Scientist: The target is the dinitrogenase iron-molybdenum cofactor biosynthesis domain-containing protein from Halanaerobium.

Target sequence: MKLIIPAVGASNFETEIHENFGRANYFAVINCENNQIKFVNNTAANKSSGAGVGAAQLCADQNADAVAAYHFGPKAYEALKAAGIELLDLKEQKLIKEAFNDYQAGNLTEAEAGPGGHF

Starting antibody Fv, numbered sequentially along each chain: VH: QVQLVQSGAEVKKPGSSVKVSCKASGGSVDDVYYSWVRQAPGQGLEYLGEVDLDSGKANYNKKFKGRVTITADKSTSTAYMELSSLRSEDTAVYYCARNGDEGDEDGGYLAYWGQGTMVTVSS VL: DVVMTQSPLSLPVTLGQPASISCRSSQSLVRGPSYAFLNWFQQRPGQSPRRLIYKMSNRDSGVPDRFSGSGSGTDFTLKISRVEAEDVGVYYCMQDLKLPLTFGQGTKLEIK

Folding the sequences together gives this model.
Amino acid sequence: MKLIIPAVGASNFETEIHENFGRANYFAVINCENNQIKFVNNTAANKSSGAGVGAAQLCADQNADAVAAYHFGPKAYEALKAAGIELLDLKEQKLIKEAFNDYQAGNLTEAEAGPGGHF
Amino acid sequence: QVQLVQSGAEVKKPGSSVKVSCKASGGSVDDVYYSWVRQAPGQGLEYLGEVDLDSGKANYNKKFKGRVTITADKSTSTAYMELSSLRSEDTAVYYCARNGDEGDEDGGYLAYWGQGTMVTVSS
Amino acid sequence: DVVMTQSPLSLPVTLGQPASISCRSSQSLVRGPSYAFLNWFQQRPGQSPRRLIYKMSNRDSGVPDRFSGSGSGTDFTLKISRVEAEDVGVYYCMQDLKLPLTFGQGTKLEIK
Repeated sequence: MKLIIPAVGASNFETEIHENFGRANYFAVINCENNQIKFVNNTAANKSSGAGVGAAQLCADQNADAVAAYHFGPKAYEALKAAGIELLDLKEQKLIKEAFNDYQAGNLTEAEAGPGGHF
Repeated sequence: QVQLVQSGAEVKKPGSSVKVSCKASGGSVDDVYYSWVRQAPGQGLEYLGEVDLDSGKANYNKKFKGRVTITADKSTSTAYMELSSLRSEDTAVYYCARNGDEGDEDGGYLAYWGQGTMVTVSS
Repeated sequence: DVVMTQSPLSLPVTLGQPASISCRSSQSLVRGPSYAFLNWFQQRPGQSPRRLIYKMSNRDSGVPDRFSGSGSGTDFTLKISRVEAEDVGVYYCMQDLKLPLTFGQGTKLEIK
């Protein structure tokens, strides 16, 4: 099971969650079986448009089983769903560790897309 | 910068239909949504619906379900709104609007607005 | 639908004085620590609406810095630090967290 979380930096589990999925500087890639974390650069972050779809492709390339974020734009939402990736809602979590702990505890719910996600 | 130019004013009889066009120039062609908002004389703003330029998928305010059709043509960067079974209370200025250039993640709704199209429904 | 409620609906102000417009949503618009799905629009007499603020506090390009947005949860405020004659018009809040997009009733700002 691989969980991906958008990250502000590339340090460790104490790294802050990035507010913007598609524009995140990094993605934390967590192996849930051994609790190991790695970080990948989000090469899509600087696109003038299409950052959300590009970020979704990066998550799929990492073989993500789930992605947790505060919000998914409509095109990112559809791309992640099409890739068979579970989308999970973050609300009050601030650190990657907190999101991961809630994930492991089964305390995250399926994310709702933004307005465009109802297309 | 993005510019949205709408078709001209229309005078219609009750029971007919109107189709308003909105042509975009400038800006990104990816992650584009066109929204339609109307304003009756002296009234506030009311959302009609939207269309994703790439997929052609539309969403509608349920208040207008069955009477509004919103489409887009990516090759011409043009959105269309058609309102059928017109009534006198449909008299309004109809605006198209587009999301911001940063798209899905950053741009937000209704960043750029057309000049508006007055639709008058009278017998 | 998310209900947006503005107050006041009429706002007479003296030139050079601050103005404040409130907007309340029927459900929380906040996602994450920094922003909410709350936007502010200005409509000058005879013109199309213009977006001033998106994601609660981000000014659009070309919007003067005397305009600022703030809020939390369900309560949001647009502030004009020093009202100028060009600020006359109707101001709308709007939420874009859920479809349909919904607007406040509008606040008419006038110079007294």

Colleague: All structures and binding effects here are predictions, not experimental measurements.

Scientist: Heavy-chain p.Asp106Glu lengthens a CDR-H3 residue that grazes target Asn20. Which way does binding move?

Colleague: Neither way appreciably, in the prediction. Glutamate also reaches target His118 and Phe119, but probably too lightly to matter. The start remains the running best.

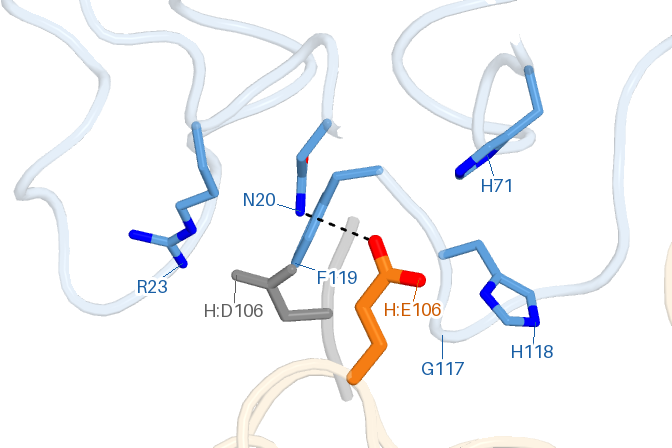
Heavy-chain p.Asp106Glu near target Asn20, His118 and Phe119, with the old side chain gray, the new one orange and target residues blue. Here and below, any dashes link polar atoms that lie close in one sampled model; only those that persist from model to model count as bonds in the text.

Scientist: Light-chain Leu97, in CDR-L3, brushes target Gly114 and Pro115. Could p.Leu97Ile boost binding?

Colleague: No, predicted binding stays level. Isoleucine brushes only Pro115, suggesting that side-chain branching matters little at so marginal a contact.

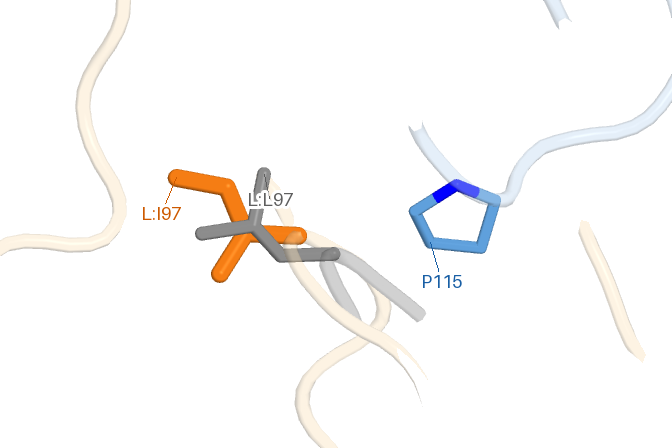
Light-chain p.Leu97Ile beside target Pro115.

Scientist: Heavy-chain Asn59, in CDR-H2, has no consistent target contact. Is p.Asn59Gly a gain-of-binding variant?

Colleague: No, its computed effect is neutral. Glycine makes no lasting contact either, though heavy-chain Tyr109 gains a hydrogen bond to the backbone of target Pro115. The asparagine side chain seems dispensable.

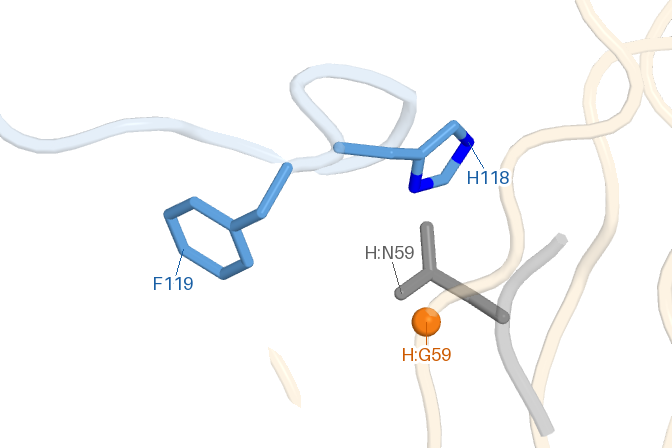
Heavy-chain p.Asn59Gly with target His118 and Phe119.

Scientist: Heavy-chain Asp52, also in CDR-H2, forms a salt bridge with target Lys75. Could p.Asp52Gly give a tighter hold?

Colleague: No, a looser hold is predicted. The variant cannot be placed reliably on the target, so its contacts are unknown. Losing the carboxylate that pairs with lysine is a plausible cause, and glycine may also loosen the loop.

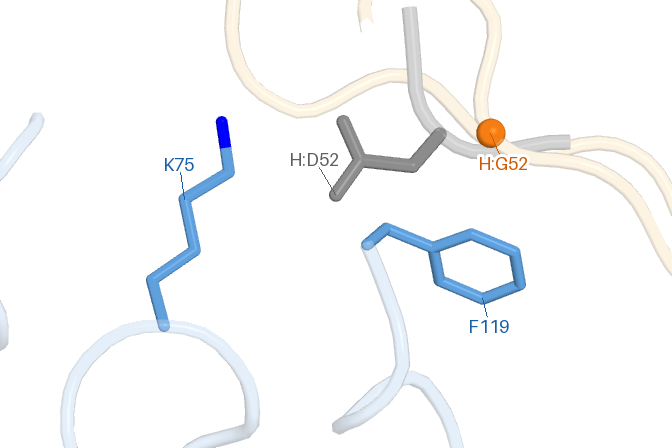
Heavy-chain p.Asp52Gly with target Lys75 and Phe119.

Scientist: Light-chain Lys98, in CDR-L3, skims target Glu112 and Pro115. Is binding preserved with p.Lys98Phe?

Colleague: Yes, essentially preserved in the model. Phenylalanine skims only Glu112, and light-chain Tyr35 gains a hydrogen bond to the backbone of target Glu19. The lysine's charge apparently contributes little, despite the nearby acid.

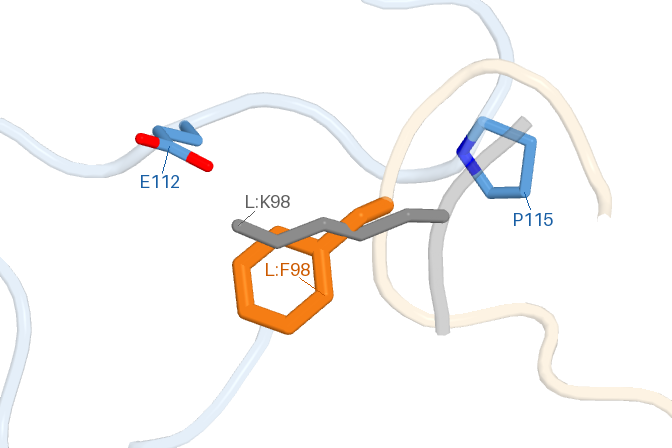
Light-chain p.Lys98Phe near target Glu112 and Pro115.

Scientist: Heavy-chain Asp31, in CDR-H1, hydrogen-bonds to the backbone of target Gly50 and rests against Lys75. Does p.Asp31Tyr make the association less stable?

Colleague: No, predicted stability is about the same. Tyrosine keeps the Lys75 contact but loses the hydrogen bond. Heavy-chain Asp52 loses its salt bridge, while heavy-chain Glu50 gains packing and a hydrogen bond with target His118. These may cancel out.

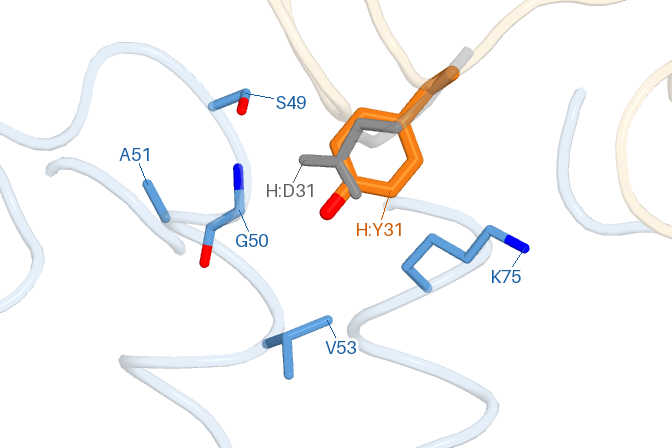
Heavy-chain p.Asp31Tyr with target Ser49, Gly50 and Lys75.

Scientist: Light-chain Tyr35, in CDR-L1, lies against target Glu19. Which way does p.Tyr35Leu move binding?

Colleague: Predicted binding improves, and this variant replaces the start as the running best. Leucine only grazes target Glu19 and His71, while the backbone of light-chain Asp96 gains a hydrogen bond to target His118. A smaller side chain may let neighboring loops settle more favorably.

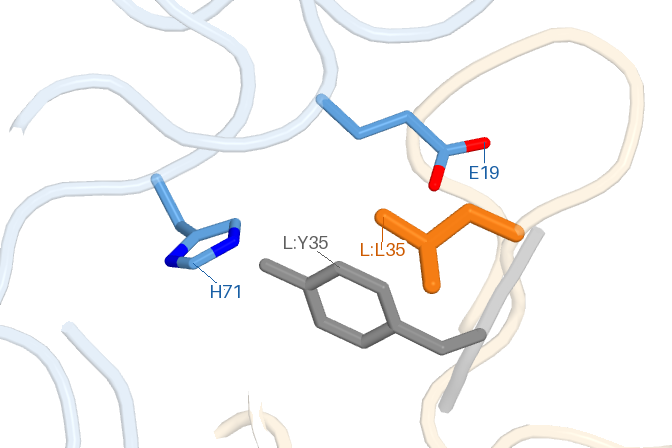
Light-chain p.Tyr35Leu near target Glu19 and His71.

Scientist: In this running best, heavy-chain Asp31 sits against target Phe119. Could p.Asp31Gln boost binding?

Colleague: No, it is expected to reduce binding. Glutamine contacts target Lys75 and the binder shifts. Heavy-chain Tyr33 loses its packing with target Gly117, heavy-chain Glu50 its hydrogen bond to target Gly116, and light-chain Phe37 its contact with target His118. Since tyrosine is tolerated here in the starting design, the rearrangement may matter more than the lost charge alone.

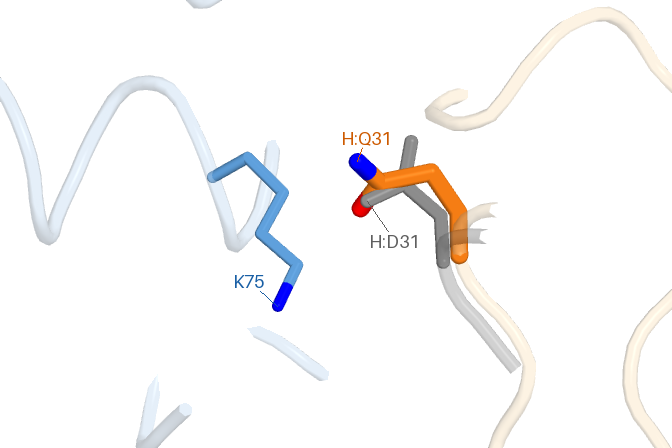
Heavy-chain p.Asp31Gln near target Lys75, with the old binder laid onto the new pose.

Scientist: Light-chain Phe37, in CDR-L1, nestles against target His71 and His118. Could p.Phe37His tighten the hold?

Colleague: No, the modelled hold is looser. Histidine keeps only His71, the pose moves, and light-chain Asp96 loses its hydrogen bonds to His118. New heavy-chain contacts, including a salt bridge from Asp54 to target Lys75, apparently fail to compensate. The larger, less polar phenyl ring probably supports His118 better.

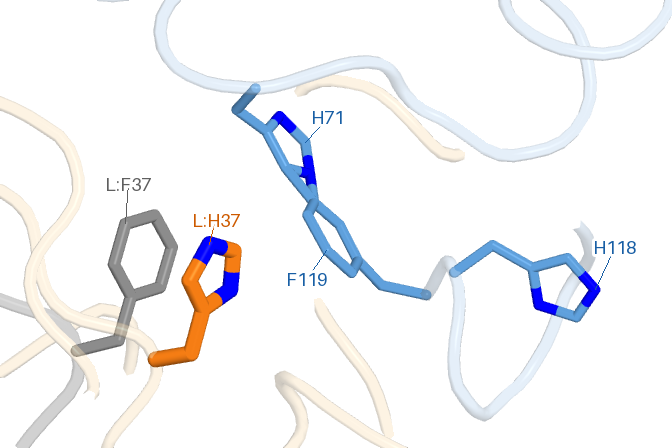
Light-chain p.Phe37His with target His71, His118 and Phe119.

Scientist: Light-chain Gly32, in CDR-L1, shares a backbone-to-backbone hydrogen bond with target Lys91. Is binding preserved with p.Gly32Phe?

Colleague: No, predicted binding is greatly reduced. No trustworthy arrangement emerges, so the reason is tentative: this close backbone approach may need glycine's flexibility or leave no room for a ring.

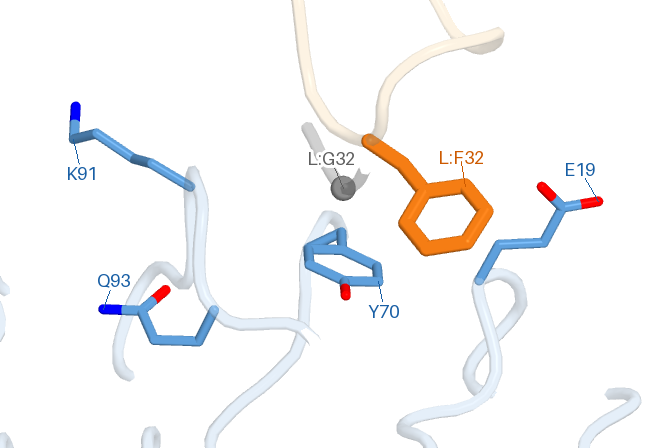
Light-chain p.Gly32Phe with target Glu19, Tyr70, Lys91 and Gln93.

Scientist: Heavy-chain Gly108, in CDR-H3, lightly touches target Gly117 and His118. Does p.Gly108Ala destabilize the association?

Colleague: No, computed stability is similar, so the running best stands. Alanine has no persistent target contact, and light-chain Asp96 loses its packing and backbone hydrogen bond with His118. The contacts do not explain why this costs so little.

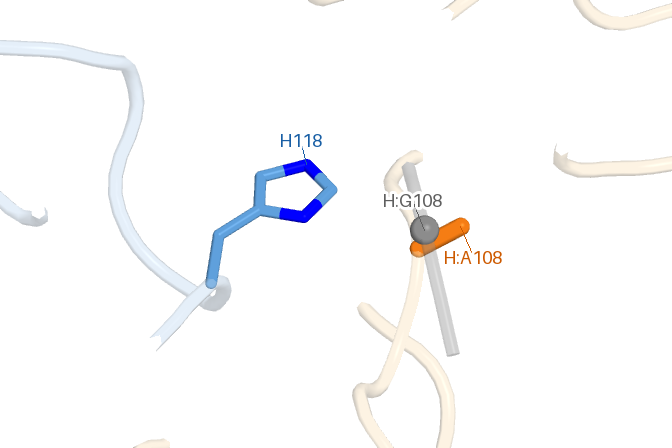
Heavy-chain p.Gly108Ala with target His118.

Scientist: Heavy-chain Asp104, also in CDR-H3, has no regular partner on the target. Should p.Asp104Ser count as a gain-of-binding variant?

Colleague: Yes, it gains predicted binding and joins light-chain Leu35 in the running best. Serine just reaches target Pro74, and the binder repositions. Heavy-chain Tyr33 trades target Gly117 for packing with Lys75 and a hydrogen bond to the Gly116 backbone, while heavy-chain Tyr109 loses its bond to that backbone. Heavy-chain Lys57 swaps a salt bridge with target Glu78 for contact with His118. A small, neutral residue may be easier to accommodate near proline than a carboxylate, though so much rearrangement leaves the cause uncertain.

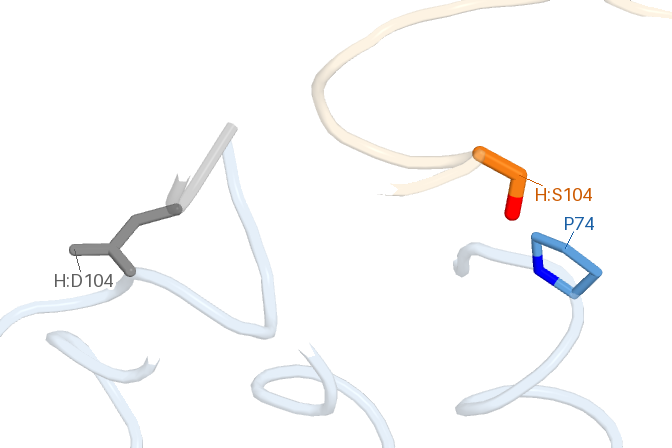
Heavy-chain p.Asp104Ser near target Pro74, with the old binder laid onto the new pose.

Scientist: Light-chain Leu35 now makes only faint contact with target Glu19. Could p.Leu35Phe give a tighter hold?

Colleague: No, the predicted hold is looser. Phenylalanine presses against Glu19, but light-chain Pro33 loses its own contact there. Both tyrosine and phenylalanine trail leucine, which points to aromatic bulk as the drawback.

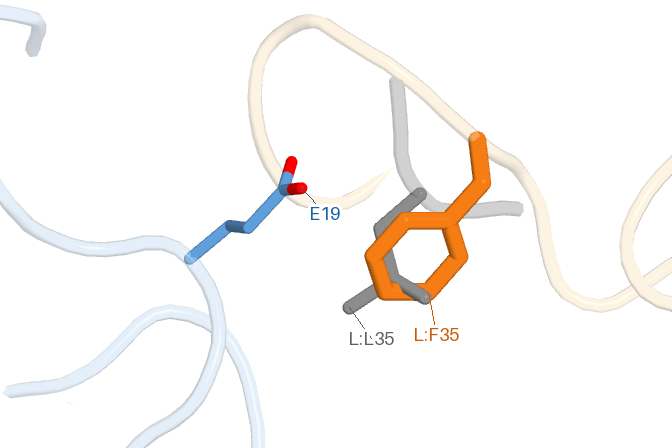
Light-chain p.Leu35Phe beside target Glu19.

Scientist: Heavy-chain Tyr109, in CDR-H3, rests on target Pro115 and hydrogen-bonds to its backbone. Is binding preserved with p.Tyr109Val?

Colleague: Preserved and greatly improved, by prediction, making this the running best. Valine merely brushes target Pro115, Gly116 and His118, and the pose shifts. In the heavy chain, Asp31 regains target Phe119, Asn99 meets target Gly117, and Lys57 leaves target His118 to bridge with Glu78 again, while Tyr33 loses its Lys75 packing and Gly116 hydrogen bond. Removing the large ring may let the target's glycine-rich tail fit better.

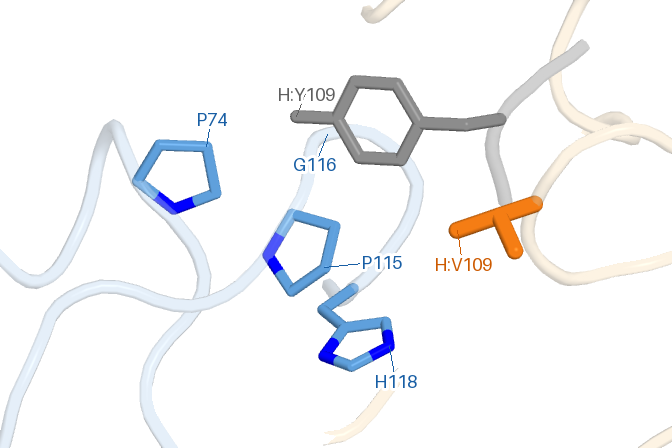
Heavy-chain p.Tyr109Val with target Pro74, Pro115, Gly116 and His118.

Scientist: Which design is best overall?

Colleague: The one combining light-chain p.Tyr35Leu with heavy-chain p.Asp104Ser and p.Tyr109Val. It is predicted to bind far better than the start, with a confidently modelled interface.

Final sequence: VH: QVQLVQSGAEVKKPGSSVKVSCKASGGSVDDVYYSWVRQAPGQGLEYLGEVDLDSGKANYNKKFKGRVTITADKSTSTAYMELSSLRSEDTAVYYCARNGDEGSEDGGVLAYWGQGTMVTVSS VL: DVVMTQSPLSLPVTLGQPASISCRSSQSLVRGPSLAFLNWFQQRPGQSPRRLIYKMSNRDSGVPDRFSGSGSGTDFTLKISRVEAEDVGVYYCMQDLKLPLTFGQGTKLEIK

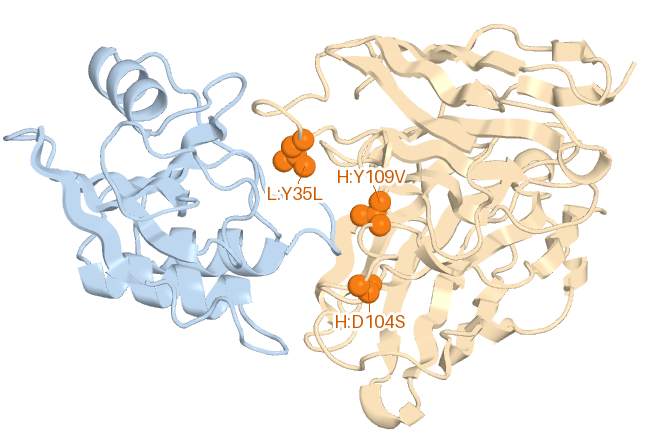
The whole final complex, with the target pale blue, the binder pale orange and side chains that differ from the start as orange spheres.

Scientist: What does this target want from a binder?

Colleague: The predictions favor complementary charges: heavy-chain Asp31 and Asp52 for target Lys75, heavy-chain Lys57 for target Glu78, heavy-chain Glu102 for target Arg23, and light-chain Arg31 for target Asp89.

They also favor a well-supported target tail. Light-chain Leu99 and Leu101 give target Pro115 a nonpolar surface, while heavy-chain Tyr33, Glu50 and Asn99 meet target Gly116 and Gly117. Target His118 gets an aromatic neighbor in light-chain Phe37 and hydrogen bonds from light-chain Asp96. Most of these charge and tail preferences rest on modelled contacts alone.

The variants favor leucine over an aromatic at light-chain 35, small neutral serine at heavy-chain 104, and compact valine at heavy-chain 109. They argue against bulk at light-chain Gly32, histidine at light-chain 37, glycine at heavy-chain 52 and glutamine at heavy-chain 31. Less contact at one position can accompany better predicted binding, so judge each side chain by the fit of the whole interface.